Reading a Mixed Pocket: A Nanobody Against a DUF6194 Domain Protein

A binding site that is greasy at its center and charged at its rim asks two things of a binder at once. The site considered here lies on a DUF6194 domain-containing protein from Pseudonocardia kunmingensis. The target's F22, F24, V15, T36, P33 and W107 offer nonpolar or weakly polar surface that rewards close packing. Around them stand groups that want a polar or charged partner: the arginines R30, R78 and R139, the acids D29 and D44, and the histidines H42 and H101. A side chain that suits one part of this surface may be wasted, or repelled, a short distance away.

The structures and the outcomes described below were all computed, none was measured, and any of the predicted effects on binding could be mistaken.

Target sequence: MIRHISDDLADVAVVQNMGDWFFFHERGDRVMPFATVVTSDHGDGISAPLAREGAYRVSIGLTKPGYTALFGAPPRDRDARGVLDTGFDPGTEDRVVPHPHYASQYWVCVLNPGRPTTATVRELLVEAHAHATRKAERRARRNAGLTSDNGKS

The binder is a nanobody, a single antibody domain that reaches its target mainly through three loops, CDR1, CDR2 and CDR3. Residues are numbered sequentially along each chain, not by an antibody scheme.

Starting binder sequence: QVQLQESGGGTVQPGGSLKLSCSAAPEQSLDGAPIGWFRQAPGQEREFVAGISGDGDSTYYADSVKGRFTISRDNAMNAVYLQMNSVKAEDTAVYYCAAGFFIYGPERAEYYFYWGQGTQVTVSS

This is the structural model for those sequences.
Amino acid sequence: MIRHISDDLADVAVVQNMGDWFFFHERGDRVMPFATVVTSDHGDGISAPLAREGAYRVSIGLTKPGYTALFGAPPRDRDARGVLDTGFDPGTEDRVVPHPHYASQYWVCVLNPGRPTTATVRELLVEAHAHATRKAERRARRNAGLTSDNGKS
Amino acid sequence: QVQLQESGGGTVQPGGSLKLSCSAAPEQSLDGAPIGWFRQAPGQEREFVAGISGDGDSTYYADSVKGRFTISRDNAMNAVYLQMNSVKAEDTAVYYCAAGFFIYGPERAEYYFYWGQGTQVTVSS
């Protein structure tokens, strides 16, 4: 999964932290990733399925239309731990579900993707990367516009 | 390379108020990114103070500051603020803002990728 994201998509900057992987568009603002791969539970209870050796969660930032096509309106209500009320069990394996913390920003995730779900994950990653690319291009045009002056004619 | 800048630190009397700011350059938009405030007193580990979700709809506070501190964000100014009210001697620390992608709740410093240099807050009479 990690090598696929870094090798098959253009202009990807990769950050590793605490055994987790964060994927940014290289020319973006590099504040929000477009995808992550988390490999451990970090003692957090929600990630209990990640306590098993070899487990991982891939998480993907979709567009509003992309998310809405899968799940309709994103959840807004959070519990005392900050977990969104998605209606899905975040421990469900091999299934695309709303992200427990970021579904309100159109994020989805898959815990331990199997062969069929891996293909879906790859398609979603292409879409998320394309979205991040468009954001980077709009930002570049805006910055160039801030320095443009056409007052000479 | 995101460069965060804290400002607003200084000396304040117990019971007083202080407003900290965290900002980045305009080309490095903080919009959509979760932001956290952490603090570190001498000889202590860095501890979570407050956090705000990327959508701005959720705020989080350590128990020690709940009801006294308020976190907010202003995306037009590309900034996040920490309003510190009713400050106590125990609030004396270097305060850091951080931006990142927290996997869980906002209190895990390991999930923040970019950190400011810190601003000193000293509560003394």
């Amino acid at each position: 999964m990690i090598r696929h994201i870094s090798d098959d998509l253009a202009d990807v900057a990769v950050v590793q932290n605490m055994g987790d992987w964060f994927f940014f568009h290289e020319r973006g603002d590099r504040v929000m990733p477009f995808a992550t791969v988390v490999t451990s539970d970090h003692g957090d209870g929600i990630s209990a399925p990640l306590a098993r050796e070899g487990a991982y969660r891939v998480s993907i930032g979709l567009t509003k239309p992309g998310y809405t096509a899968l799940f309709g309106a994103p959840p807004r209500d959070r519990d005392a731990r900050g977990v969104l009320d998605t209606g899905f069990d975040p421990g469900t394996e091999d299934r695309v579900v709303p992200h427990p913390h970021y579904a309100s920003q159109y994020w989805v995730c898959v815990l331990n993707p199997g062969r069929p779900t891996t293909a879906t994950v790859r398609e979603l990653l292409v879409e998320a990367h394309a979205h991040a690319t468009r954001k980077a291009e709009r930002r570049a045009r805006r910055n160039a516009g801030l320095t443009s002056d056409n007052g000479k004619s | 390379q995101v460069q965060l800048q804290e400002s607003g630190g200084g000396t304040v009397q117990p019971g007083g108020s202080l407003k900290l700011s965290c900002s980045a350059a305009p080309e490095q938009s903080l919009d959509g990114a979760p932001i956290g405030w952490f603090r570190q007193a001498p000889g202590q580990e860095r501890e979570f103070v407050a956090g705000i979700s990327g959508d701005g709809d959720s705020t989080y506070y350590a128990d020690s500051v709940k009801g006294r501190f308020t976190i907010s964000r202003d995306n037009a100014m590309n900034a996040v603020y920490l309003q510190m009210n009713s400050v106590k001697a125990e609030d004396t620390a270097v305060y850091y803002c951080a931006a990142g992608f927290f996997i869980y709740g906002p209190e895990r410093a390991e999930y923040y990728f970019y950190w400011g240099q810190g601003t000193q807050v000293t509560v003394s009479s």

In the starting model, the binder's F101 in CDR3 filled the greasy center, against the target's F22, M32, P33, T36, Y102 and W107. The binder's F113 lay on F22 and F24. CDR1 met R139 through E27, and CDR2 reached S104 and R78 through D55 and S58. Each trial below altered two residues of the parent, meaning the best design up to that point.

The first trial combined F to L at position 102 with Y to N at position 114, both in CDR3. With these replacements in place, binding was predicted to stay level with the parent. The binder's residue 102 held the target's Y102 through its backbone, and that bond survived the change. N114 kept the side-chain hydrogen bond to the backbone of the target's R30 but lost the tyrosine's packing there. Both side chains were polar enough to bond, which may be why little changed. The parent stayed as it was.

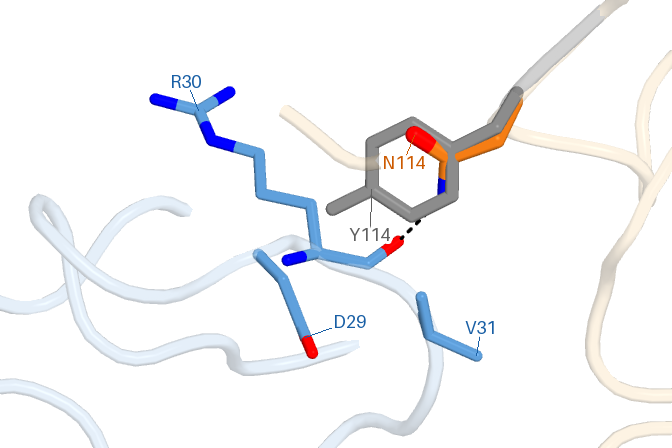
Y to N at position 114, old side chain gray and new one orange, beside the target's D29, R30 and V31 in blue, with the old binder laid onto the new pose. These views use one predicted model apiece and draw its polar contacts as dashes; the discussion ignores those that don't recur across predictions.

The second trial paired E to D at position 27 in CDR1 with D to N at position 55 in CDR2. Against this target the pair was predicted to have no effect. E27 had packed on the target's R139 and bonded to it through its backbone; D27 kept the backbone bond and formed a salt bridge with the same arginine. N55 gave up the hydrogen bond D55 had made to S104 and packed on Q105 instead. A gain at one site may have offset a loss at the other, though the pair cannot show this. The parent was retained.

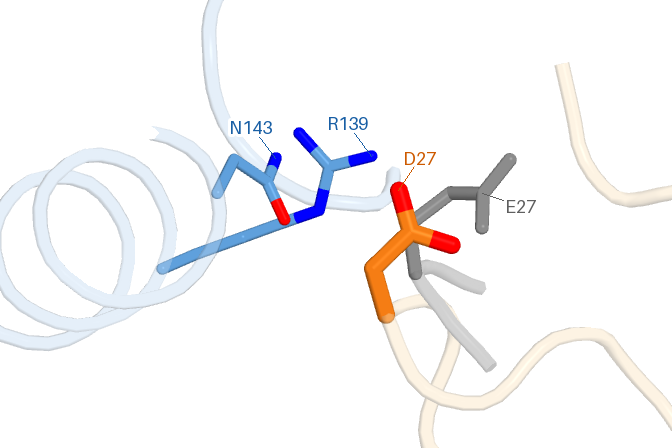
E to D at position 27, beside the target's R139 and N143.

The third trial made two CDR3 replacements, I to L at position 103 and Y to N at position 111. They were expected to leave binding as it was. I103 had packed on the target's V38 and bonded through its backbone to H101. L103 lost that bond but packed on D20, F22 and V38. Y111 had rested on H42, whereas N111 found no lasting partner. Extra greasy contact may have balanced the lost aromatic one. The parent again stood.

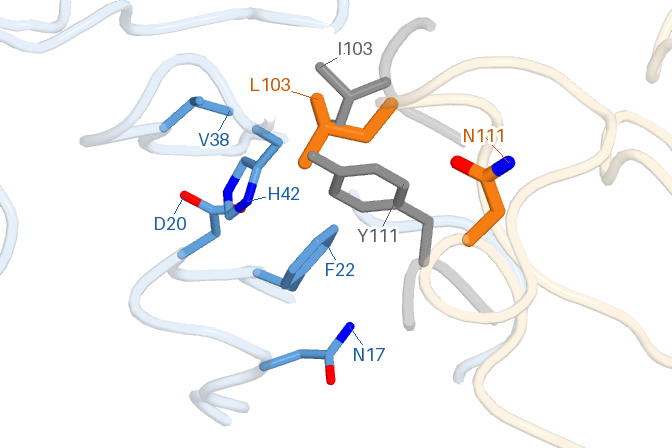
I to L at position 103 and Y to N at position 111, beside the target's N17, D20, F22, V38 and H42.

The fourth trial joined G to H at position 105 with F to L at position 113, again in CDR3. In silico, the pair should have raised affinity for the target. G105 had only grazed R81; H105 made a side-chain hydrogen bond to the backbone of H42. L113 left F22 and F24 and packed on N17. The new polar bond is a plausible source of the gain, but the smaller side chain at 113 arrived with it, and neither can be credited alone. H105 and L113 were carried into the new parent.

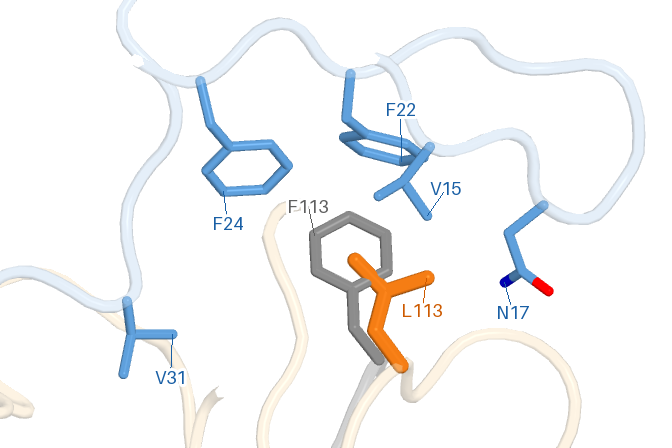
F to L at position 113, beside the target's V15, N17, F22, F24 and V31.

The fifth trial tested S to W at position 29 in CDR1 and Y to Q at position 111 in CDR3. The modeled complex suggested that this pair, versus the parent, loosened binding to the target. S29 had bonded backbone to backbone with D29 and V31 and packed on R30; W29 merely brushed D29, V31 and R139. Q111 kept the packing on M18 but lost both the packing and the hydrogen bond that Y111 made with H42. Tryptophan's bulk probably disturbed the close backbone pairing. The parent was unchanged.

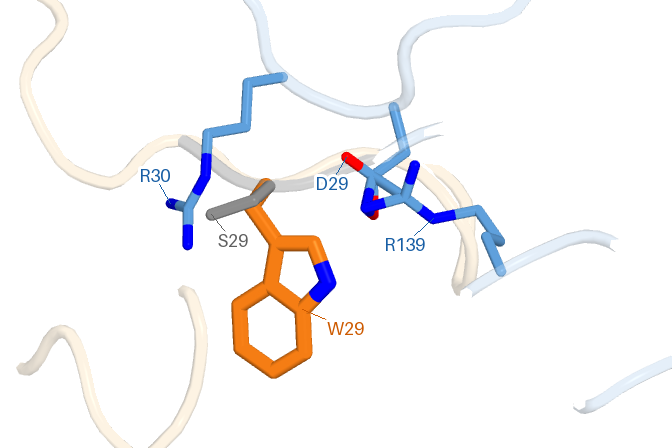
S to W at position 29, beside the target's D29, R30 and R139.

The sixth trial returned to position 27 with E to D, now alongside I to S at position 103. This variant probably bound the target better, by prediction. In this parent E27 had only light contact with D29, R139 and N143, while D27 formed a salt bridge with R139 and a hydrogen bond to N143. S103 packed on H101, where I103 had just skimmed Y102. Opposite charges meeting at R139 offer a likely reason, though the serine may have contributed. D27 and S103 joined the parent.

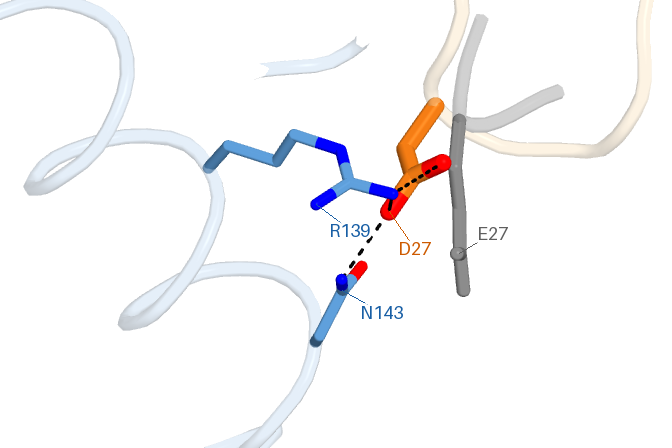
E to D at position 27, beside the target's R139 and N143.

The seventh trial set D to T at position 27 and F to L at position 101. With both in place, binding was predicted to fall. T27, which has no charge, lost the salt bridge to R139 and the hydrogen bond to N143. L101 kept only a slight touch on Y102, where F101 had packed across F22, M32, P33, T36, Y102 and W107. Both losses fit the result, and the trial does not separate them. The parent held.

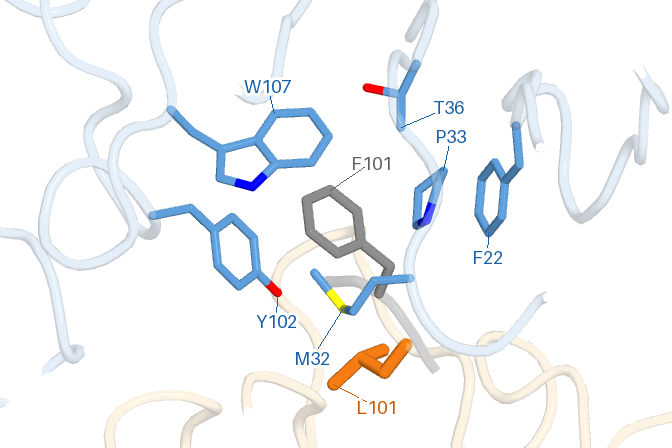
F to L at position 101, beside the target's F22, M32, P33, T36, Y102 and W107.

The eighth trial placed Y for G at position 32 in CDR1 and H for L at position 113 in CDR3. Against this target, the pair was predicted to be strongly unfavorable. Y32 kept the backbone bond to Q105 and even packed on it. H113 still packed on N17 but no longer on F22, perhaps because histidine is more polar than leucine. Elsewhere, F102 lost its backbone bond to the target's Y102. Which replacement did more harm is unresolved. Neither was kept.

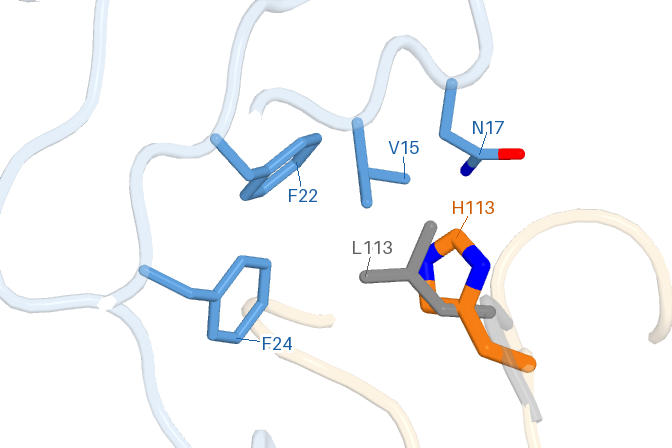
L to H at position 113, beside the target's V15, N17, F22 and F24.

The ninth trial changed two neighboring parts of CDR3, F to I at position 101 and Y to T at position 112. The pair was expected to weaken binding severely. The model no longer settled on a credible placement for the binder, so there were no new contacts to compare. Before the change, F101 had filled the greasy center and Y112 had only skimmed N17. Loss of the aromatic ring at 101 is the likelier cause, but this remains an inference. The parent was kept.

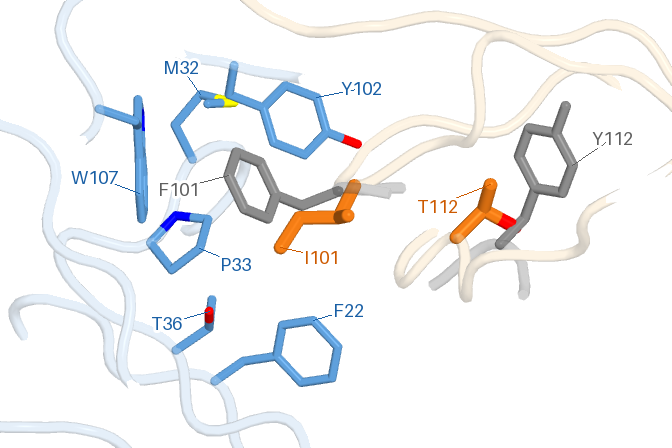
F to I at position 101 and Y to T at position 112, beside the target's F22, M32, P33, T36, Y102 and W107.

The tenth trial combined S to T at position 103 with L to W at position 113. In silico, these should have lowered affinity for the target. T103 gave up the packing on H101 and only touched Y102. W113 packed on V15, N17, F22 and F24, more of the target than L113 had covered. The added contact therefore does not explain the loss; tryptophan may simply have been too large here. The parent remained.

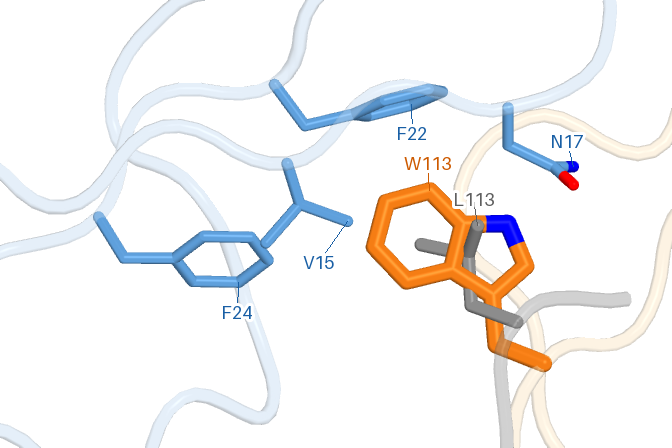
L to W at position 113, beside the target's V15, N17, F22 and F24.

The eleventh trial turned two adjacent CDR2 residues into glycine, D to G at position 57 and S to G at position 58. The modeled complex suggested that the pair, versus the parent, tightened binding to the target. D57 had no lasting contact and S58 only a faint one with R78, and the glycines did little more. Nearby, D55 gained packing on S104. These contacts are too slight to account for the improvement. Both glycines entered the parent.

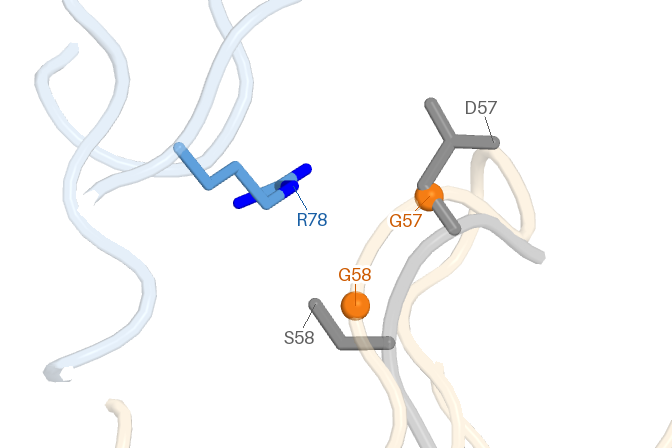
D to G at position 57 and S to G at position 58, beside the target's R78.

The twelfth trial paired L to Y at position 30 in CDR1 with F to M at position 101 in CDR3. This variant probably bound the target worse, by prediction. Y30, like L30, only brushed V31. In this parent F101 had slight contact with Y102, and M101 packed on F22 and P33, so the local change looked helpful. However, D27 lost its salt bridge to R139, and losing that charge pairing may explain the decline. The parent stood.

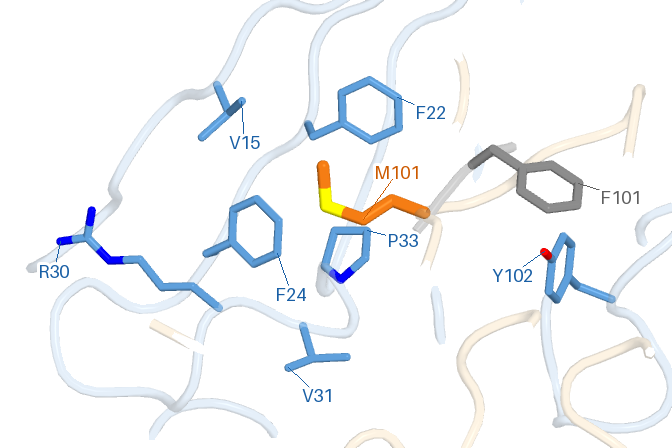
F to M at position 101, beside the target's V15, F22, F24, R30, V31, P33 and Y102.

The thirteenth trial made two CDR1 replacements, S to T at position 29 and A to L at position 33. With them in place, binding was predicted to fall. T29 lost the backbone bond to D29. L33 packed on V31 as well as M32, but F102 lost its packing on T36 and Y102. The larger side chains may have shifted the loops, at a cost greater than the contact gained. The parent was unchanged.

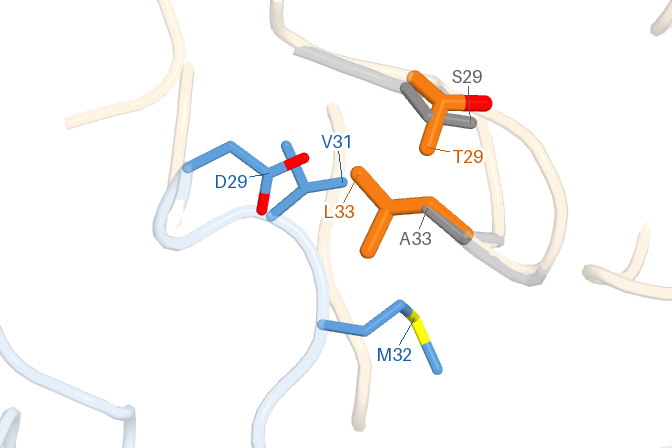
S to T at position 29 and A to L at position 33, beside the target's D29, V31 and M32.

The fourteenth trial set G to Q at position 58 and F to W at position 101. For this target the pair was predicted to be neutral. Q58 packed on G82, where G58 had only grazed R78. W101, like F101, lightly touched Y102. One aromatic side chain had replaced another, which may be why binding held. The parent was retained.

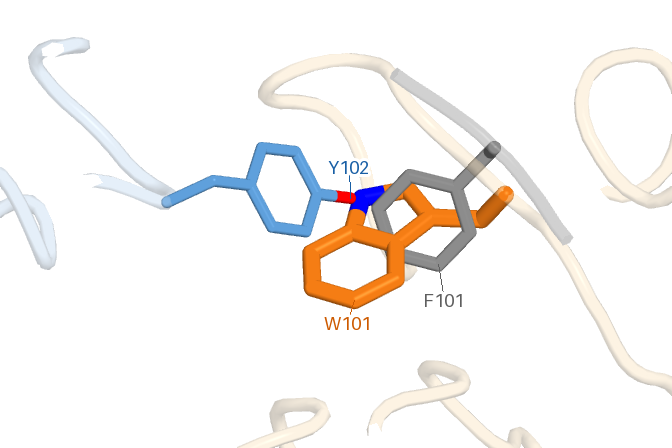
F to W at position 101, beside the target's Y102.

The fifteenth trial introduced two acids side by side in CDR1, G to D at position 32 and A to D at position 33. They were expected to weaken binding greatly. D32 kept the backbone bond to Q105. D33 left M32, packed on V31 and sat close to the target's D29, a like charge that probably repelled it. D27 also lost its packing and backbone bond to R139. The parent was kept.

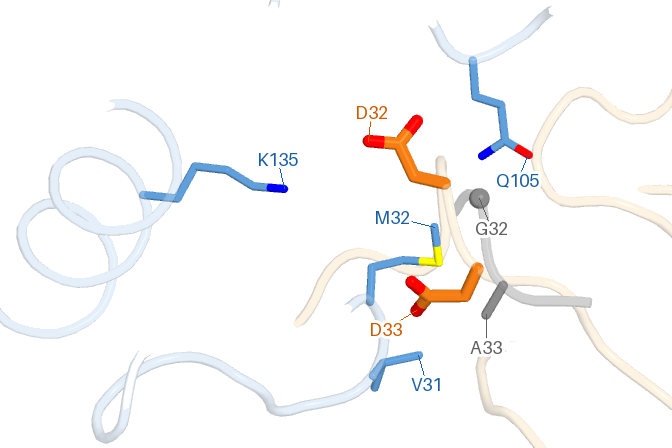
G to D at position 32 and A to D at position 33, beside the target's V31, M32, Q105 and K135.

The sixteenth trial tested A to S at position 33 and L to Q at position 113. In silico, the pair should have lowered affinity for the target. S33 still packed on M32, but Q113 kept only N17 and lost F22, as might be expected of a polar side chain against a phenylalanine. P34 also lost its packing on Y102. The parent was not replaced.

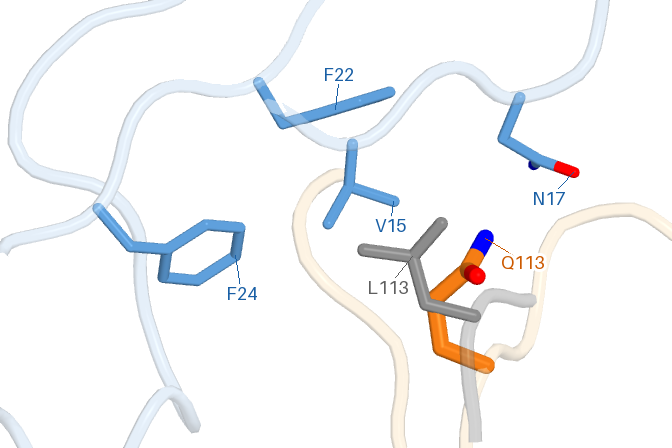
L to Q at position 113, beside the target's V15, N17, F22 and F24.

The best design overall was therefore the parent set in the eleventh trial, with D27, G57, G58, S103, H105 and L113. It was predicted to bind far better than the starting nanobody.

Final binder sequence: QVQLQESGGGTVQPGGSLKLSCSAAPDQSLDGAPIGWFRQAPGQEREFVAGISGDGGGTYYADSVKGRFTISRDNAMNAVYLQMNSVKAEDTAVYYCAAGFFSYHPERAEYYLYWGQGTQVTVSS

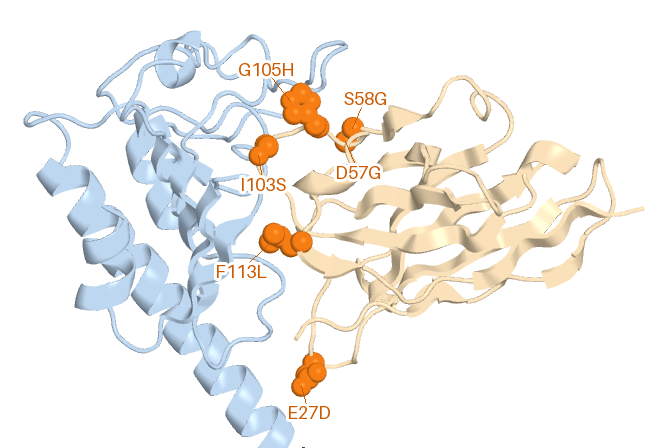
The whole final complex, with the target in pale blue, the binder in pale orange and the side chains that differ from the start as orange spheres.

The predictions favor a binder that matches each part of this surface separately. Near R139, position 27 should carry an acid: aspartate was neutral once and part of a gain later, and threonine accompanied a loss. Position 101 favors an aromatic side chain, since tryptophan was tolerated while leucine, isoleucine and methionine all came with losses. Position 113 favors leucine; histidine and glutamine are more polar, tryptophan is bulkier, and all three came with weaker predicted binding. In CDR1, S29, G32 and A33 are best left small and uncharged, and an acid near the target's D29 is best avoided. Histidine at 105, serine at 103 and glycines at 57 and 58 belonged to successful pairs, so their separate worth is unproven. Every trial changed two residues, and these preferences are patterns across pairs, not isolated effects.